Biochemist: The target is a DUF1667 domain-containing protein from Clostridiaceae.

Target sequence: MECKKLICIGCPKGCELTVFLDGKQVTKVEGNHCKKGAAYGEKEVTAPTRIVTSTVPVLEGEIPVVPVKTAFDIPKDKILACVQALKNVKVTAPVEIGDVIVHDIVHTGVDVVATKKIRVNATKKYLYKEL

Starting binder: QIEFYAETIDPDGNEINIKLILDEKKGTIFLEINYKSEKIYKELIKNKKKKLKIYLLYEDDETIVLNVDLPNGYLIWMWIDKKEKEIFPNIQPQ

Predicted complex (target, then binder):
């Protein structure tokens, strides 16, 4: 019998959970203060999912990048592929909140969307200031 | 002070954890990066005691955009949302 320890992120209390396994099957979750914590613990060890956040270069934008996120959680085992797929993505201003930057990222059925508006930078060069 | 936390992975699958503290009254940024399970960087940007190369790309009252050079030739692009207290990091080769 094995156990795994993790922190519940679905609960404001941030409960430390202990998830007990018999082979691949969850037998027990301890440490949760609510049913959401127990469900989170079971899901996390059997079928973990995550929102992926990143930035994407923006050509001709007032800001040279735009923050993006997956519109919904994706399987945790697809996060690496998602990160790799985003490294070569570029967009051209203007960008509106909710614009689909990548459709169906890594075959998840989930789009990657912009979370901020980026206006066109009509004539200016960016100034990179070393701190 | 405003504290920001982010975690992500590089294109090789190595985990990176970012802690950033803004002290707007003092005009200082504390930046701690834990990469490949080791604490690699800790810097007070105002005084530049370490030769960490950090570039400010954009700043307004709600947003800071930084690039941070990593020793393996990768860099971190960071969109820092001061209003939502959120960092959007992207680690890529240069």
């Amino acid at each position: 019998m094995e156990c795994k320890k993790l922190i519940c992120i679905g609960c404001p209390k941030g409960c430390e959970l202990t998830v007990f396994l018999d082979g691949k099957q969850v037998t027990k979750v301890e440490g949760n203060h609510c049913k959401k914590g127990a469900a989170y613990g079971e899901k996390e060890v059997t079928a973990p999912t995550r929102i992926v956040t990143s930035t994407v270069p923006v050509l001709e934008g007032e800001i040279p990048v735009v923050p993006v996120k997956t519109a919904f959680d994706i399987p945790k085992d697809k996060i690496l592929a998602c990160v790799q797929a985003l490294k070569n993505v570029k967009v051209t201003a203007p960008v509106e909140i909710g614009d689909v930057i990548v459709h169906d990222i890594v075959h998840t059925g989930v789009d990657v969307v912009a979370t901020k508006k980026i206006r066109v930078n009509a004539t200016k060069k960016y100034l990179y200031k070393e701190l | 002070q405003i504290e920001f936390y982010a975690e992500t992975i590089d294109p090789d699958g190595n985990e990176i954890n970012i802690k950033l503290i803004l002290d707007e009254k003092k005009g200082t940024i504390f930046l701690e990066i834990n990469y490949k399970s080791e604490k690699i960087y800790k810097e007070l940007i105002k005084n530049k005691k370490k030769k960490l190369k950090i570039y400010l790309l954009y700043e307004d009252d709600e947003t800071i955009v930084l690039n941070v050079d990593l020793p393996n030739g990768y860099l971190i692009w960071m969109w820092i949302d001061k209003k939502e207290k959120e960092i959007f990091p992207n680690i890529q080769p240069q």

Structural biologist: Every structure and binding outcome here is a computer prediction, with nothing measured.

Biochemist: What happens with leucine in place of the binder's Glu7, phenylalanine in place of Trp79 and serine in place of Asn90?

Structural biologist: Predicted binding is about the same, so the starting design remains the current lead. Position 7 makes no lasting contact either way. Phe79 keeps the target's Ile63, Val65, Pro67 and Lys116 but loses Ile118. Ser90 hydrogen-bonds to target Thr55, giving up Ser54.

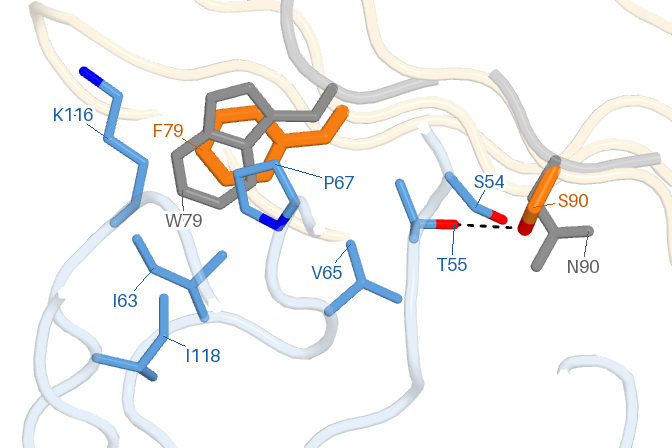
Replacements at 79 and 90 (old side chains gray, new orange), with target residues including Thr55 and Pro67 in blue. In every panel, a dashed line is a polar contact in that particular model; a bond that most other predictions lack is treated as absent in the text.

Biochemist: And glutamate in place of Leu56, tyrosine in place of Leu57 and glutamate in place of Ile91?

Structural biologist: The calculation disfavors that candidate. The binder shifts, and positions 56 and 57 lose the target's Pro64, Tyr128 and Leu131, plus a backbone hydrogen bond to Lys129. Disrupted strand pairing is a plausible cause.

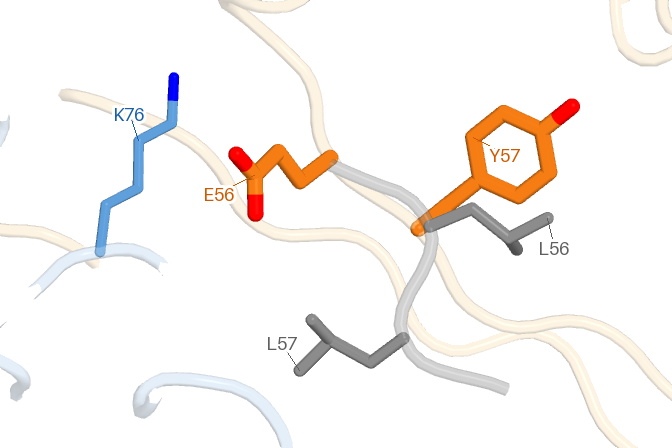
Replacements at 56 and 57, with target Lys76 and the old binder overlaid on the new pose.

Biochemist: What about leucine in place of Glu7 alone?

Structural biologist: It ties with the current lead in the prediction. Neither side chain engages the target consistently.

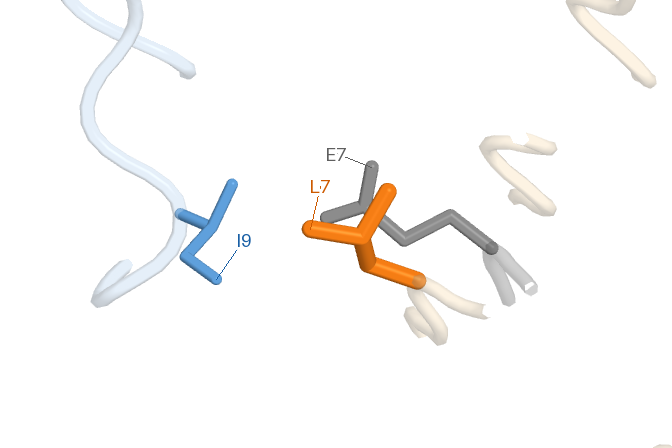
Leucine in place of Glu7, with target Ile9.

Biochemist: Threonine in place of Asp10?

Structural biologist: That is predicted to weaken binding. Aspartate grazes target Leu80 and Val83, and threonine only Leu80, a difference too faint to explain the result.

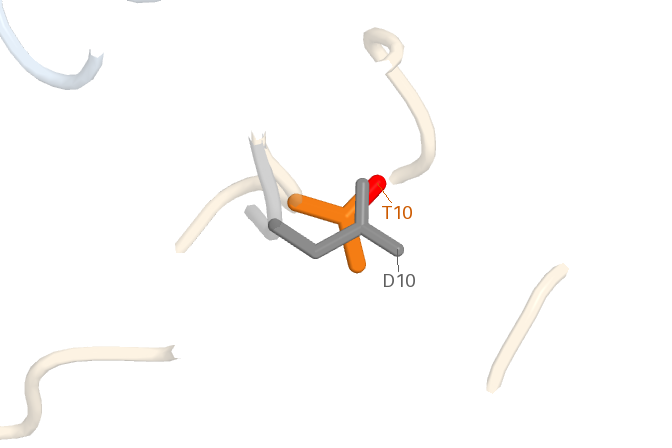
Threonine in place of Asp10, with no target residue close enough to draw.

Biochemist: Glutamine in place of Pro11, with tryptophan in place of both Asp81 and Asn90?

Structural biologist: This comes out far behind in the prediction, with no reliable placement on the target. The original residues hydrogen-bond to target Gln84, Ser54 and Thr55 and form a salt bridge with Lys116. Bulky rings may suit those polar sites poorly, though no replacement is isolated.

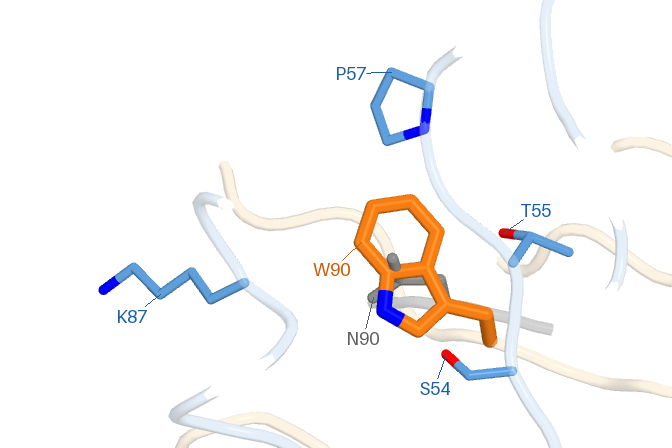
Tryptophan in place of Asn90, with target Ser54, Thr55 and Lys87.

Biochemist: Asparagine in place of Leu57, glutamine in place of Leu66 and methionine in place of Phe88?

Structural biologist: It is far inferior by the score, and its binding geometry is uncertain. In the current lead, Leu57 meets target Pro64 and Tyr128, Phe88 meets target Thr53 and Pro67, and Leu66 only brushes target Leu131.

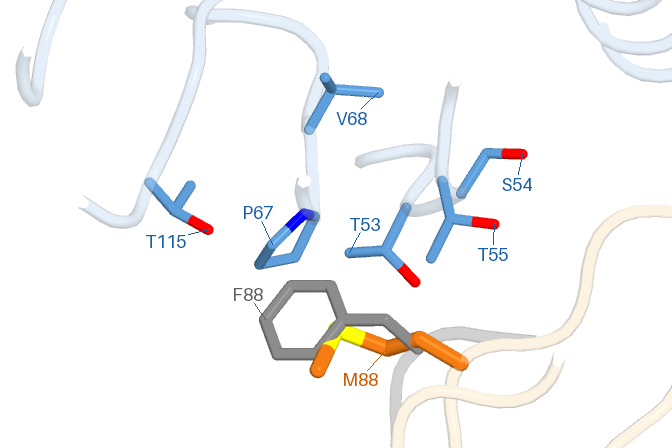
Methionine in place of Phe88, with target Thr53 and Pro67.

Biochemist: And glutamine in place of Leu66 by itself?

Structural biologist: That alone is predicted to impair binding severely, again without a dependable pose. Since Leu66 hardly reaches the target, it may instead support the binder's own hydrophobic packing, where a polar amide would fit badly.

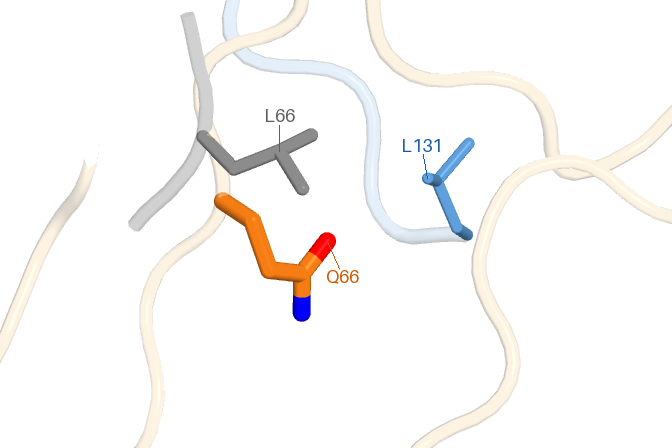
Glutamine in place of Leu66, overlaid on the earlier pose beside target Leu131.

Biochemist: Glutamate in place of Leu57?

Structural biologist: Predicted binding is essentially unchanged, and the current lead stays. Glutamate loses target Pro64 but still lies against Tyr128, suggesting that this strand position can accommodate a charge.

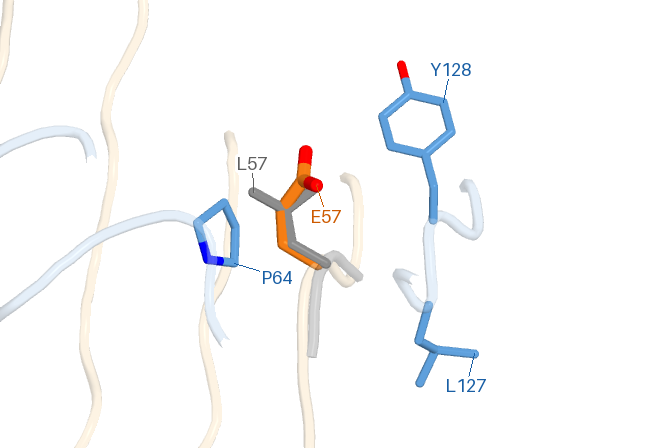
Glutamate in place of Leu57, with target Pro64, Leu127 and Tyr128.

Biochemist: Valine in place of Ile9, asparagine in place of Asp12 and lysine in place of Leu75?

Structural biologist: This candidate is favored by the calculation and becomes the current lead. Val9 keeps the target's hydrophobic Ile79, Leu80 and Val83, Asn12 still skims that Leu80, and position 75 remains without a lasting contact. Elsewhere, binder Lys50 now touches target Leu131 and hydrogen-bonds to its backbone. That may help, but no single replacement can take the credit.

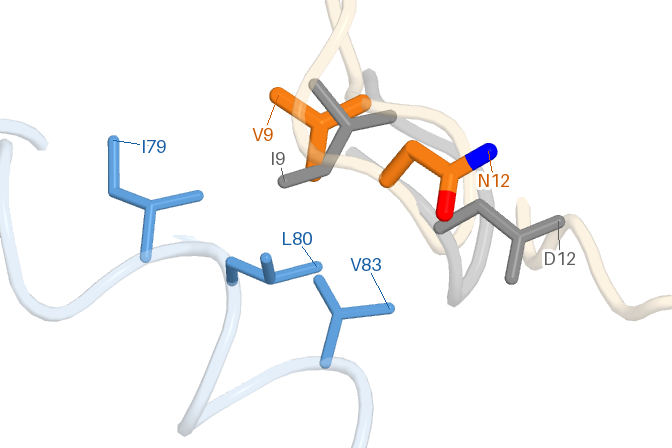
Replacements at 9 and 12, with target Ile79, Leu80 and Val83.

Biochemist: Histidine in place of Gln92?

Structural biologist: It is inferior by the score. Glutamine rests against target Lys87, which the less flexible histidine scarcely reaches. Binder Asn90 and Ile91 gain hydrogen bonds to that lysine, apparently without compensating.

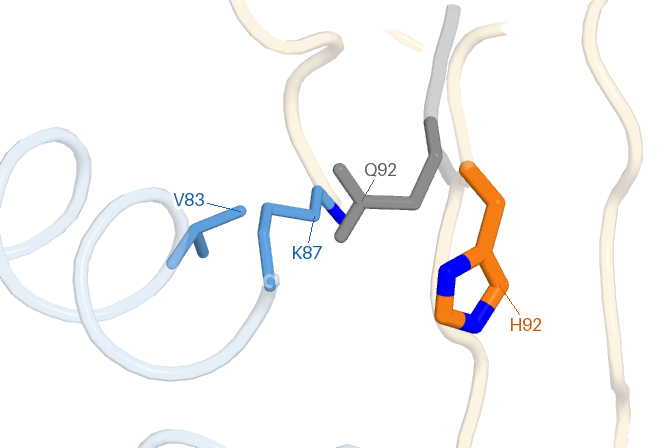
Histidine in place of Gln92, with target Val83 and Lys87.

Biochemist: Histidine in place of Leu56, alanine in place of Leu57 and tryptophan in place of Phe88?

Structural biologist: The calculation strongly disfavors it and finds no trustworthy arrangement. The leucines normally lie along target Tyr128, Lys129 and Leu131, and the phenylalanine against target Thr53, Pro67 and Val68. Disturbing both patches may be too much.

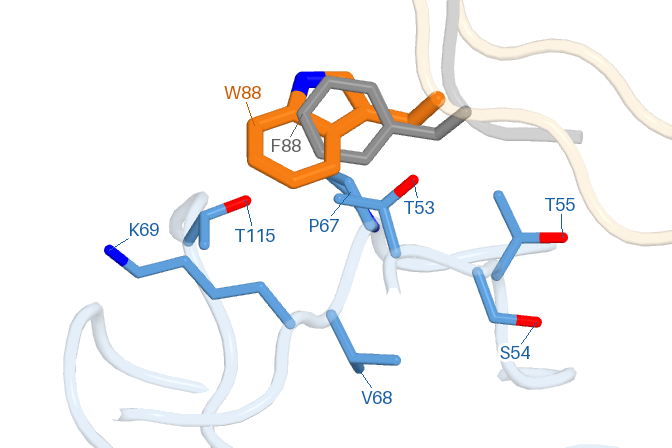
Tryptophan in place of Phe88, with target Thr53, Pro67 and Val68.

Biochemist: Glutamate in place of Asp10, isoleucine in place of Leu57 and asparagine in place of Ile91?

Structural biologist: Together they are predicted to weaken binding greatly. Binder Val9 loses target Val83, yet Ile57 keeps target Tyr128 and adds Pro64 and a backbone hydrogen bond with Leu127. Positions 10 and 91 stay peripheral, so the contacts leave this large drop unexplained.

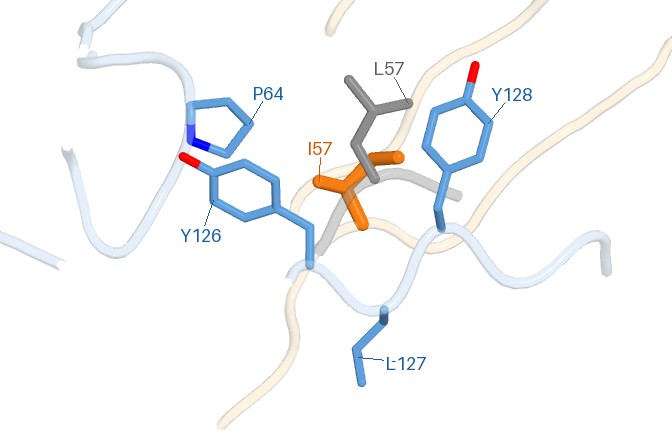
Isoleucine in place of Leu57, with target Pro64, Leu127 and Tyr128.

Biochemist: Tyrosine in place of Asp10, glycine in place of Pro11 and arginine in place of Ile91?

Structural biologist: That candidate falls far behind in the prediction and cannot be placed with confidence. Pro11's backbone hydrogen-bonds to target Gln84 in the current lead. Glycine might loosen that loop, though the other replacements could also matter.

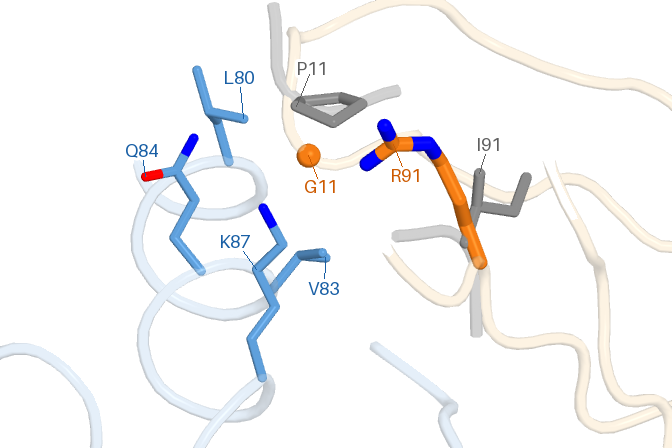
Replacements at 11 and 91, with target Leu80, Gln84 and Lys87.

Biochemist: Alanine in place of Ile45, histidine in place of Phe88 and phenylalanine in place of Pro93?

Structural biologist: These are predicted to impair binding. His88 gains a hydrogen bond to the backbone of target Val68, and Phe93 reaches target Lys87 as binder Gln92 loses it. Meanwhile, target Leu131 loses its contact with position 45 and its hydrogen bond from binder Lys50, which may outweigh the gains.

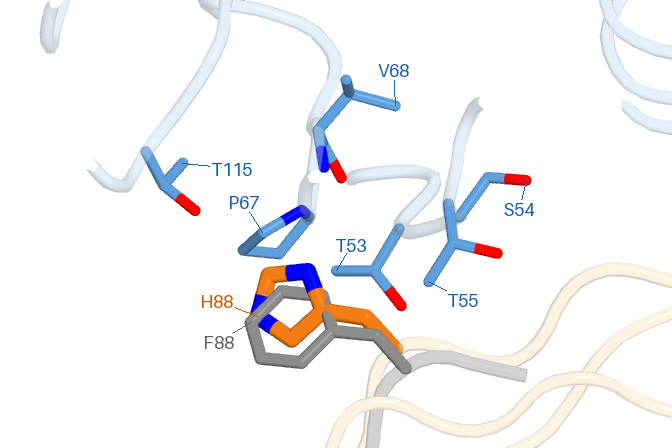
Histidine in place of Phe88, with target Thr53, Pro67 and Val68.

Biochemist: Valine in place of Leu56?

Structural biologist: It comes out behind in the prediction. Valine preserves the backbone pairing with target Lys129 and contact with Leu131, but binder Ile45 loses that leucine and binder Gln92 loses target Lys87. The shorter, beta-branched side chain may subtly alter how the binder sits.

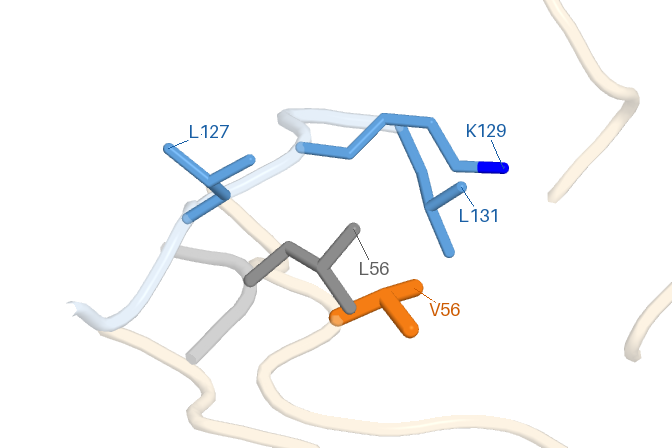
Valine in place of Leu56, with target Leu127, Lys129 and Leu131.

Biochemist: Tyrosine in place of Leu56, isoleucine in place of Leu66 and methionine in place of Phe88?

Structural biologist: This is heavily disfavored by the calculation, with no convincing bound position. Both original leucines sit near target Leu131, so reshaping them while removing the ring beside target Pro67 may spoil the fit.

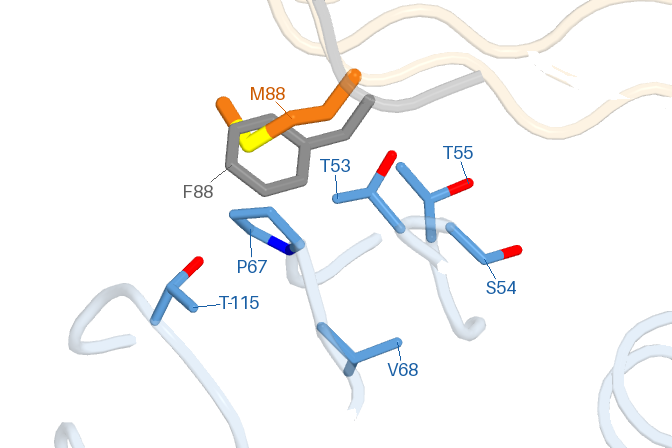
Methionine in place of Phe88, with target Thr53, Pro67 and Val68.

Biochemist: Phenylalanine in place of Trp79 on its own?

Structural biologist: It is predicted to strengthen binding, and this becomes the current lead. The smaller ring keeps target Ile63, Pro67 and Lys116 while releasing Val65 and Ile118. Binder Tyr58 gains target Glu62 and Lys124, and the binder's own Glu62 forms a salt bridge with target Lys116. Less bulk may let these neighbors settle in. The earlier candidate containing Phe79 shows no predicted gain, so the benefit seems to depend on the surrounding sequence.

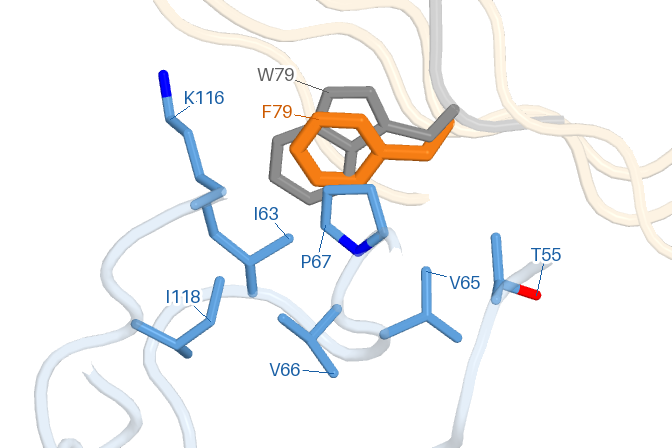
Phenylalanine in place of Trp79, with target Ile63, Pro67 and Lys116.

Biochemist: Valine in place of Phe88?

Structural biologist: By the score, that is inferior. Valine keeps target Thr53 and Pro67 but trades Val68 and Thr115 for Ser54 and Thr55, while binder Val9 loses target Leu80. The ring's longer reach probably matters.

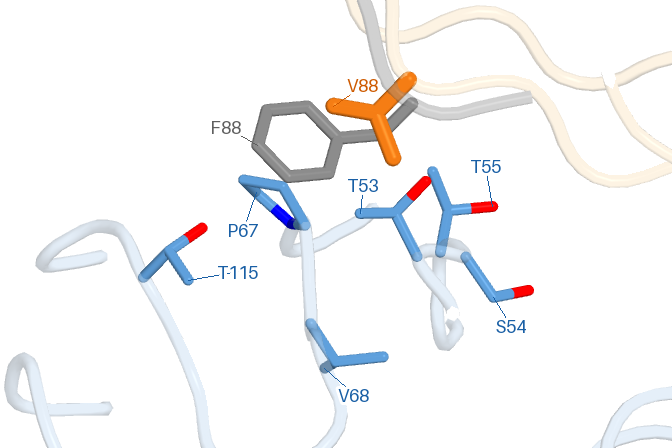
Valine in place of Phe88, with target Thr53, Val68 and Thr115.

Biochemist: Which design is best overall?

Structural biologist: The one carrying Val9, Asn12, Lys75 and Phe79, which comes out far ahead of the start in the prediction, with a confidently modelled interface.

Final sequence: QIEFYAETVDPNGNEINIKLILDEKKGTIFLEINYKSEKIYKELIKNKKKKLKIYLLYEDDETIVLNVDLPNGYKIWMFIDKKEKEIFPNIQPQ

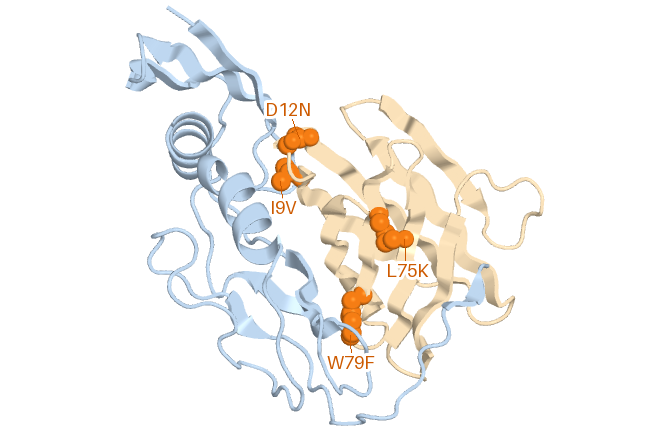
The final complex, with the target pale blue, the binder pale orange and the replaced side chains as orange spheres.

Biochemist: So what does this target want from a binder?

Structural biologist: The predictions favor a binder strand, residues 54 to 57, whose backbone pairs with target Leu127, Lys129 and Leu131. Leucine is preferred at 56, with binder Ile45 and Lys50 also holding the target's terminal leucine, while 57 tolerates glutamate. They favor a compact hydrophobic side chain at 9 against the target's helix, and phenylalanines at 79 and 88 around target Pro67. Polar side chains complete the interface: binder Glu62, Asn90 and Gln92 meet target Lys116, Thr55 and Lys87, respectively.

They argue against shrinking 56 or 88 to valine, threonine at 10, histidine at 92 and especially glutamine at 66, where leucine appears important despite hardly meeting the target.